# Side-chain changes in a nanobody designed against an arsenate reductase family protein

The target was an arsenate reductase family protein from an unclassified Helicobacter.

Target sequence: MLLFGIKNCGSVQKARKFMDQRGIVYDFIDLKMNAPAKIDIQKWVELKGIEIVLNSKGATYKNLGLKNMDLDLSDKIDLCHKNPLLLKRPIIDNLKNNQILIGFNEEEYKTYFVRSEN

Starting nanobody, numbered sequentially along the chain: EVQLVESGGGVVQPGGSLRLSCAASGFTFSNYVMYWYRQAAGIERELIASIMLEGLGLYVKSVKGRFTISRDNSENTMYLQMNSLRAEDTGLYYCAKHPEPLLEVLISKRPAKLYWGQGTLVTVSS

All structures and outcomes were computational predictions, and none was confirmed by experiment.

## 1. K109R

Lys109, in the binder's CDR3, lightly brushed target Ala59 and Asn63. The K109R change was evaluated for its effect on binding, and the prediction was neutral. Arginine rested against target Ala59, but exchanging long, positive side chains at the margin of the interface apparently mattered little. The starting sequence remained the working design.

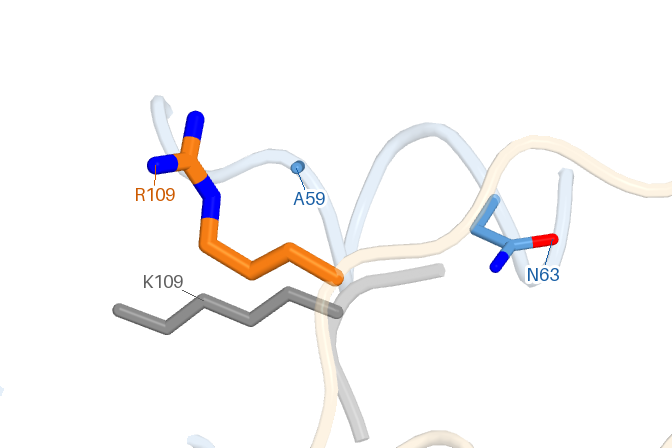
K109R, with the old side chain in gray, the new one in orange and target Ala59 and Asn63 in blue. Each close-up shows one of several predicted models, with close polar atoms joined by dashes; a bond that most other predictions lack is treated as absent in the text.

## 2. E54Q and L58Y

This variant combined E54Q and L58Y in CDR2, where Glu54 lay against target Lys82 and Leu58 against target Met69, Leu71 and Leu79. The binder was predicted to bind about as well as before, and neither change was kept. Tyr58 additionally reached target Leu66, while Gln54 only grazed target Lys82 and Asn83. Binder Leu56 gained target Lys82 but, like binder Met52, lost target Leu79, and binder Lys61 lost target Asp70. Gains and losses may have cancelled.

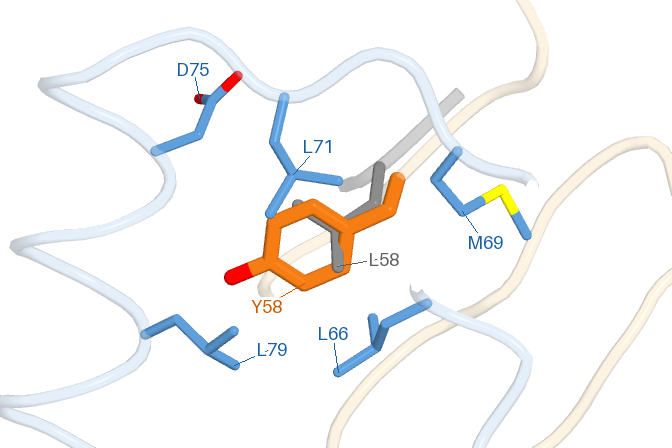
L58Y among target Leu66, Met69, Leu71, Asp75 and Leu79.

## 3. E54D

E54D shortened the acidic CDR2 residue that touched target Lys82. With this change in place, the binder was expected to bind as before, so Glu54 stayed. Aspartate preserved both the charge and the contact, suggesting that exact length was unimportant here.

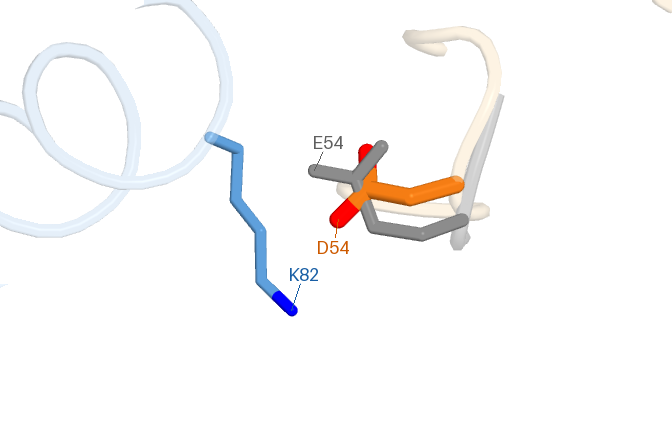
E54D beside target Lys82.

## 4. M52T and L102Y

M52T replaced a CDR2 methionine that touched target Leu79, and L102Y a CDR3 leucine that touched target Leu64. In the prediction, the variant performed far worse than the working design and was discarded. It could not be placed reliably on the target, leaving no contacts to interpret. Threonine may have offered too little nonpolar surface, or tyrosine too much bulk, but their effects could not be separated.

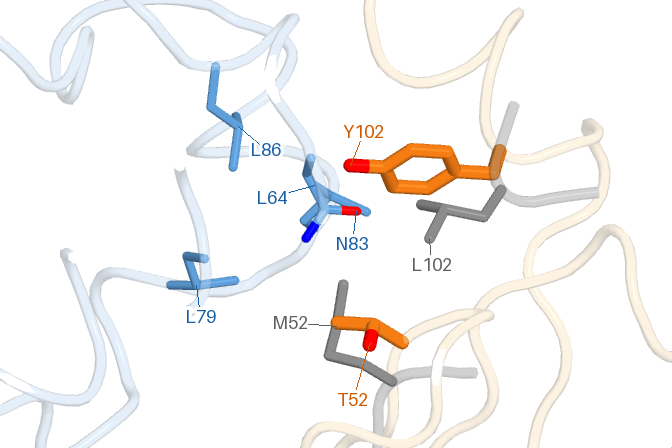
M52T and L102Y with target Leu64, Leu79, Asn83 and Leu86.

## 5. I107A

I107A trimmed a CDR3 isoleucine that only skimmed target Lys32. The computed result left the binder holding the target about as tightly, and the change was not retained. Alanine made no consistent contact, which suggested that isoleucine had contributed little.

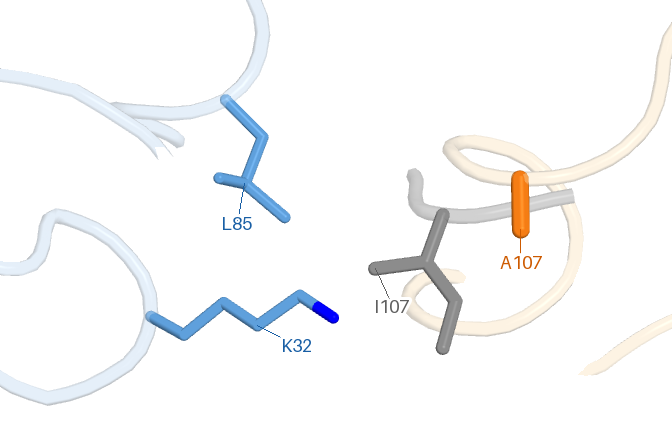
I107A near target Lys32 and Leu85.

## 6. M52F

M52F put an aromatic ring in place of the CDR2 methionine lying against target Leu79. Its predicted effect on binding was favorable, and the variant became the working design. Phe52 kept that contact and also met target Leu64, Leu66 and Asn83. The broad, rigid ring probably covered this leucine-rich helical surface more fully than flexible methionine had.

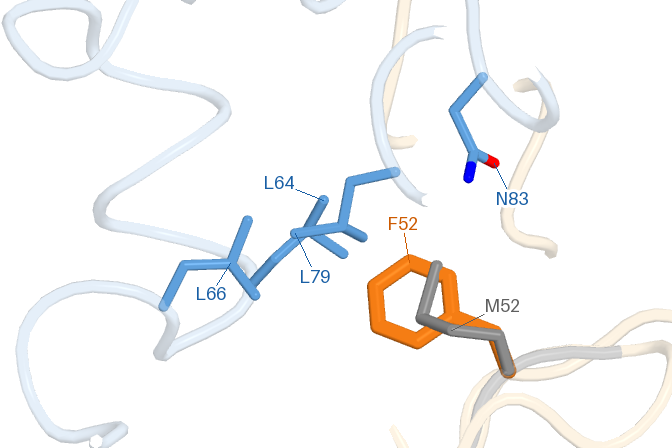
M52F with target Leu64, Leu66, Leu79 and Asn83.

## 7. L58K

L58K introduced a charge at CDR2 Leu58, which by then touched target Met69, Leu71, Asp75 and Leu79. The binder ended up with far worse predicted binding, so leucine stayed. Lys58 kept the nonpolar neighbours and formed a salt bridge with target Asp75, but binder Leu56 lost target Asp78, and framework Lys64 lost its salt bridge to target Asp72. The new ion pair probably could not repay the cost of partly burying a charge among hydrophobic side chains.

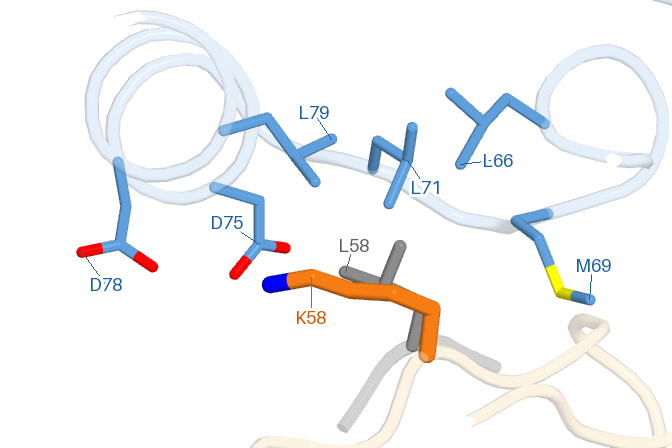
L58K among target Met69, Leu71, Asp75 and Leu79.

## 8. I107L

I107L moved the side-chain branch of CDR3 Ile107, then in glancing contact with target Lys32 and Leu85. Once it was made, the binder was predicted to bind more tightly, and the change joined M52F in the working design. Leu107 settled against both residues, and binder Ser108 gained a backbone hydrogen bond to target Thr60. Branching farther from the backbone may have let the side chain and its loop sit more snugly.

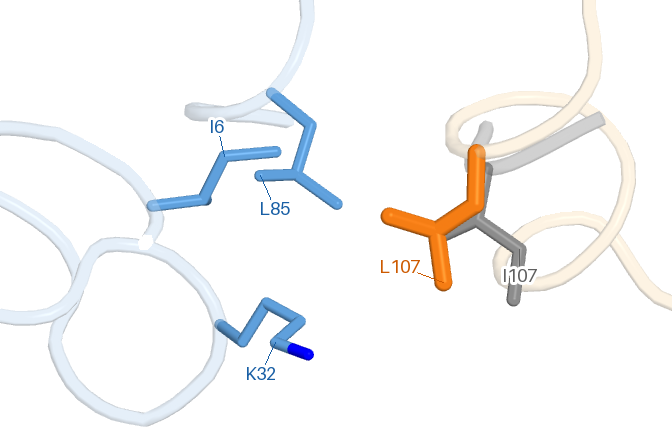
I107L with target Ile6, Lys32 and Leu85.

## 9. R110E

R110E reversed the charge of CDR3 Arg110, whose backbone was hydrogen-bonded to target Asn63. The modelled variant performed on par with the working design and was set aside. Glu110 made the same bond, presumably because a main-chain interaction depends little on side-chain charge.

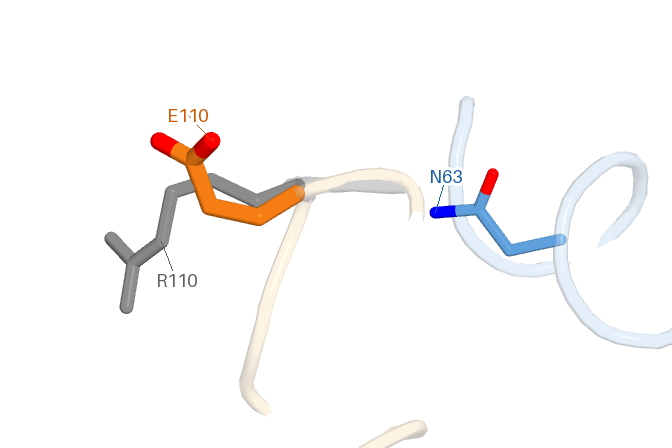
R110E beside target Asn63.

## 10. Y35K and L56Y

Y35K replaced a CDR1 tyrosine that leaned on target Leu64 and hydrogen-bonded to its backbone, while L56Y replaced a CDR2 leucine touching target Asp78 and Leu79. The pair was predicted to leave the binder less tightly bound and was dropped. Lys35 bonded to the backbone of target Asn63 instead. Tyr56 kept the leucine's contacts and added packing and hydrogen bonds with target Asp75, while framework Leu47 lost target Asn68. Replacing the ring beside target Leu64 with a charge may have been costly, although neither change was tested alone.

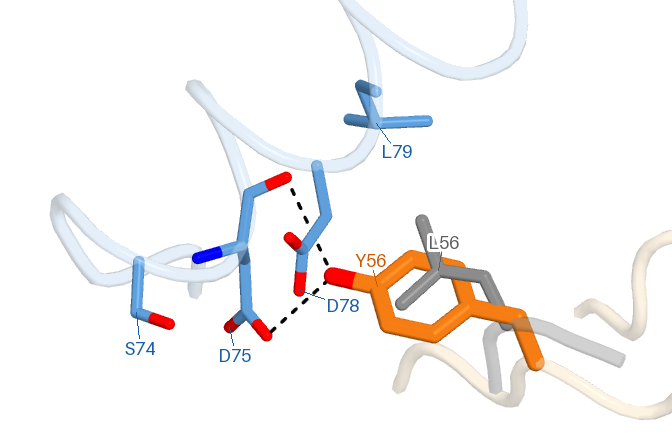
L56Y with target Ser74, Asp75, Asp78 and Leu79.

## 11. H98T

H98T altered a CDR3 histidine that made only faint contact with target Asn63. Its computed effect on binding was neutral, and histidine was retained. Thr98 brushed target Leu64, and binder Leu106 gained contact with target Thr60, shifts that were apparently too small to matter.

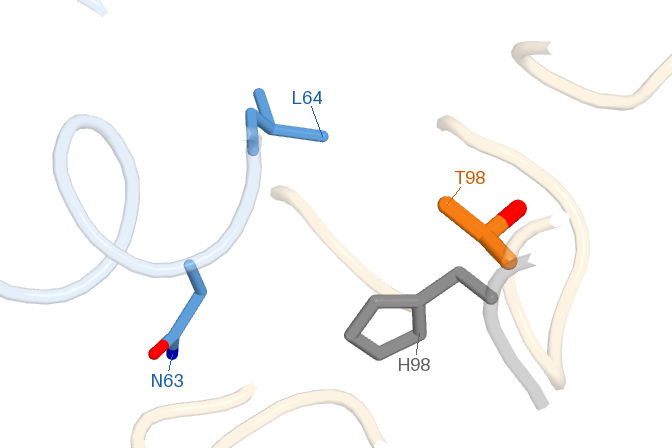
H98T near target Asn63 and Leu64.

## 12. R110Q

R110Q removed the charge from CDR3 Arg110, which held target Asn63 through its own backbone. Predicted binding ended up about where it had been, and the working design was unchanged. The hydrogen bond persisted with glutamine, as with glutamate, again pointing to the main chain as the useful part of this residue.

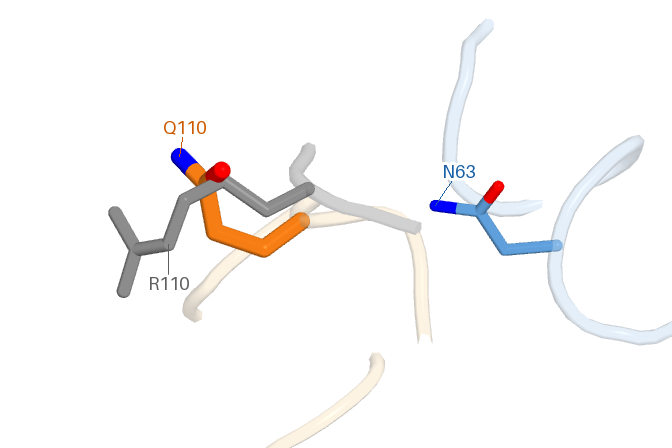
R110Q beside target Asn63.

## 13. L102I

L102I exchanged the CDR3 leucine resting on target Leu64 for its isomer. With isoleucine in place, the binder was expected to bind more loosely, so Leu102 stayed. Ile102 still touched target Leu64, and the contacts did not explain the loss. Branching next to the backbone may have suited the loop less well.

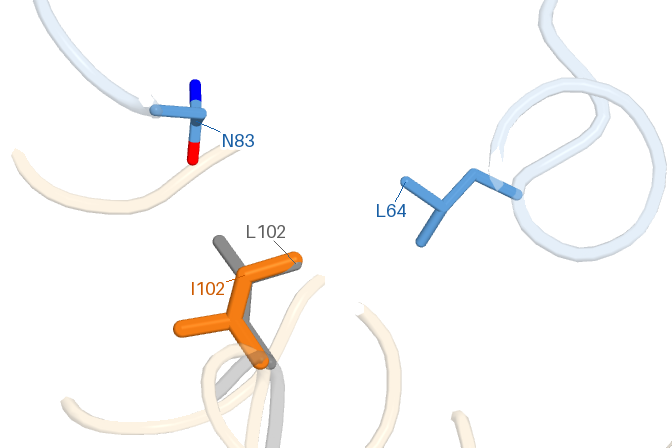
L102I with target Leu64 and Asn83.

## 14. L107E

L107E placed an acid at CDR3 Leu107, which lay against target Lys32 and Leu85. The variant was predicted to perform worse than the working design and was not kept. Glu107 formed no salt bridge with target Lys32, gave up the leucine's contacts and merely grazed target Ile6 and Arg89. The site seemed to reward a well-fitted nonpolar group more than an opposite charge.

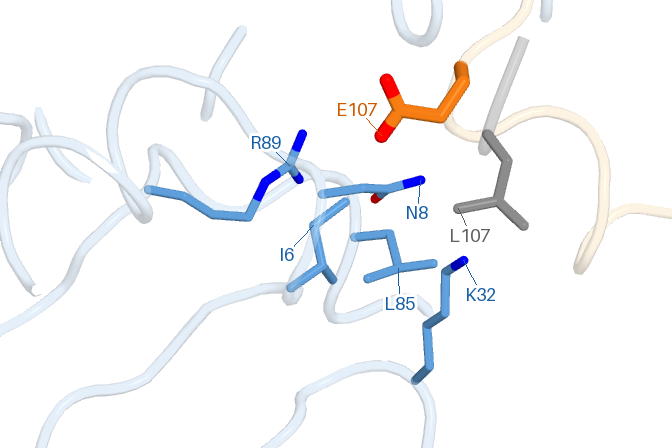
L107E among target Ile6, Lys32, Leu85 and Arg89.

## 15. L56M and P99L

L56M lengthened the CDR2 residue touching target Asp78 and Leu79, and P99L replaced a CDR3 proline that had no persistent target contact. Together they were predicted to leave the binder more tightly bound, and both were kept. Met56 extended the leucine's contacts to target Asp75, whereas Leu99 still made no lasting contact.

Elsewhere, binder His98 gained a hydrogen bond to the backbone of target Asn63, and the backbones of binder Leu106 and Ala112 bonded to target Thr60 and Asn63, respectively. Binder Tyr35 lost its hold on target Leu64, and binder Leu58 lost target Asp75. Methionine may have fitted the helix better, or removing proline may have let CDR3 resettle, but neither change could be credited alone.

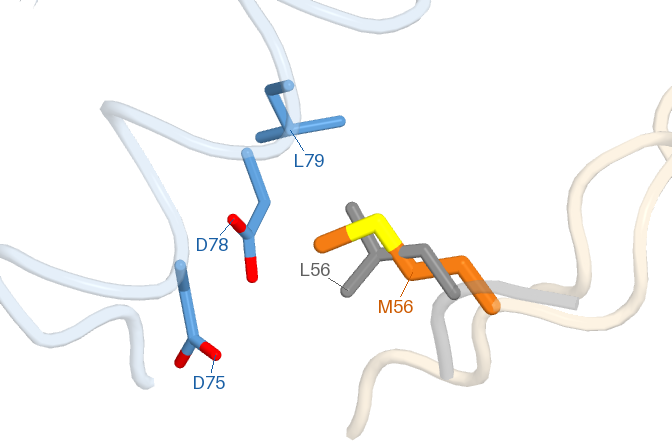
L56M with target Asp75, Asp78 and Leu79.

## The best design and what the predictions favored

The best design carried M52F, L56M, P99L and I107L. Its interface was modelled with confidence, and its predicted binding was far better than that of the starting nanobody.

Final sequence: EVQLVESGGGVVQPGGSLRLSCAASGFTFSNYVMYWYRQAAGIERELIASIFLEGMGLYVKSVKGRFTISRDNSENTMYLQMNSLRAEDTGLYYCAKHLEPLLEVLLSKRPAKLYWGQGTLVTVSS

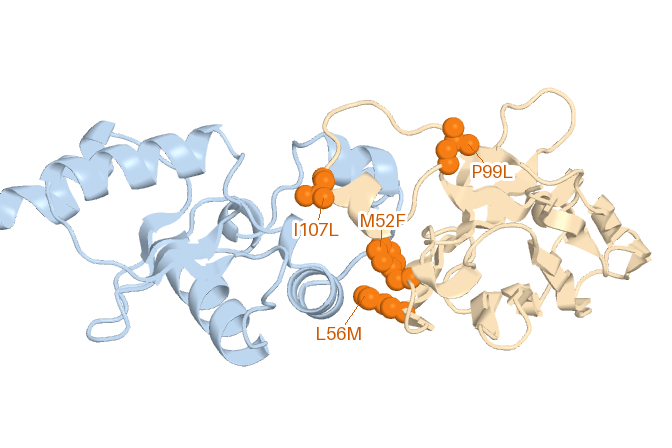
The final complex, with the target in pale blue, the binder in pale orange and side chains differing from the start as orange spheres.

The predictions favored well-shaped nonpolar side chains over the target's hydrophobic surface. In CDR2, this meant phenylalanine at 52 against target Leu64, Leu66 and Leu79, and an uncharged residue such as leucine at 58 against target Met69, Leu71 and Leu79. In CDR3, it meant leucine rather than isoleucine both at 102, on target Leu64, and at 107, on target Lys32 and Leu85. Binder Met56 and Leu99 were favored as a pair.

Untested positions also carried the modelled interface. Binder Leu47, Val105 and Leu106 supplied nonpolar packing, the backbone of binder Tyr59 paired with that of target Asp70, and binder Lys64 formed salt bridges with target Asp70 and Asp75.

Binder positions 54, 98, 109 and 110 tolerated the changes tried, with 110 holding target Asn63 through its backbone throughout. The predictions argued against lysine at 58 and glutamate at 107, despite opposite target charges nearby, and against the combinations of M52T with L102Y and Y35K with L56Y.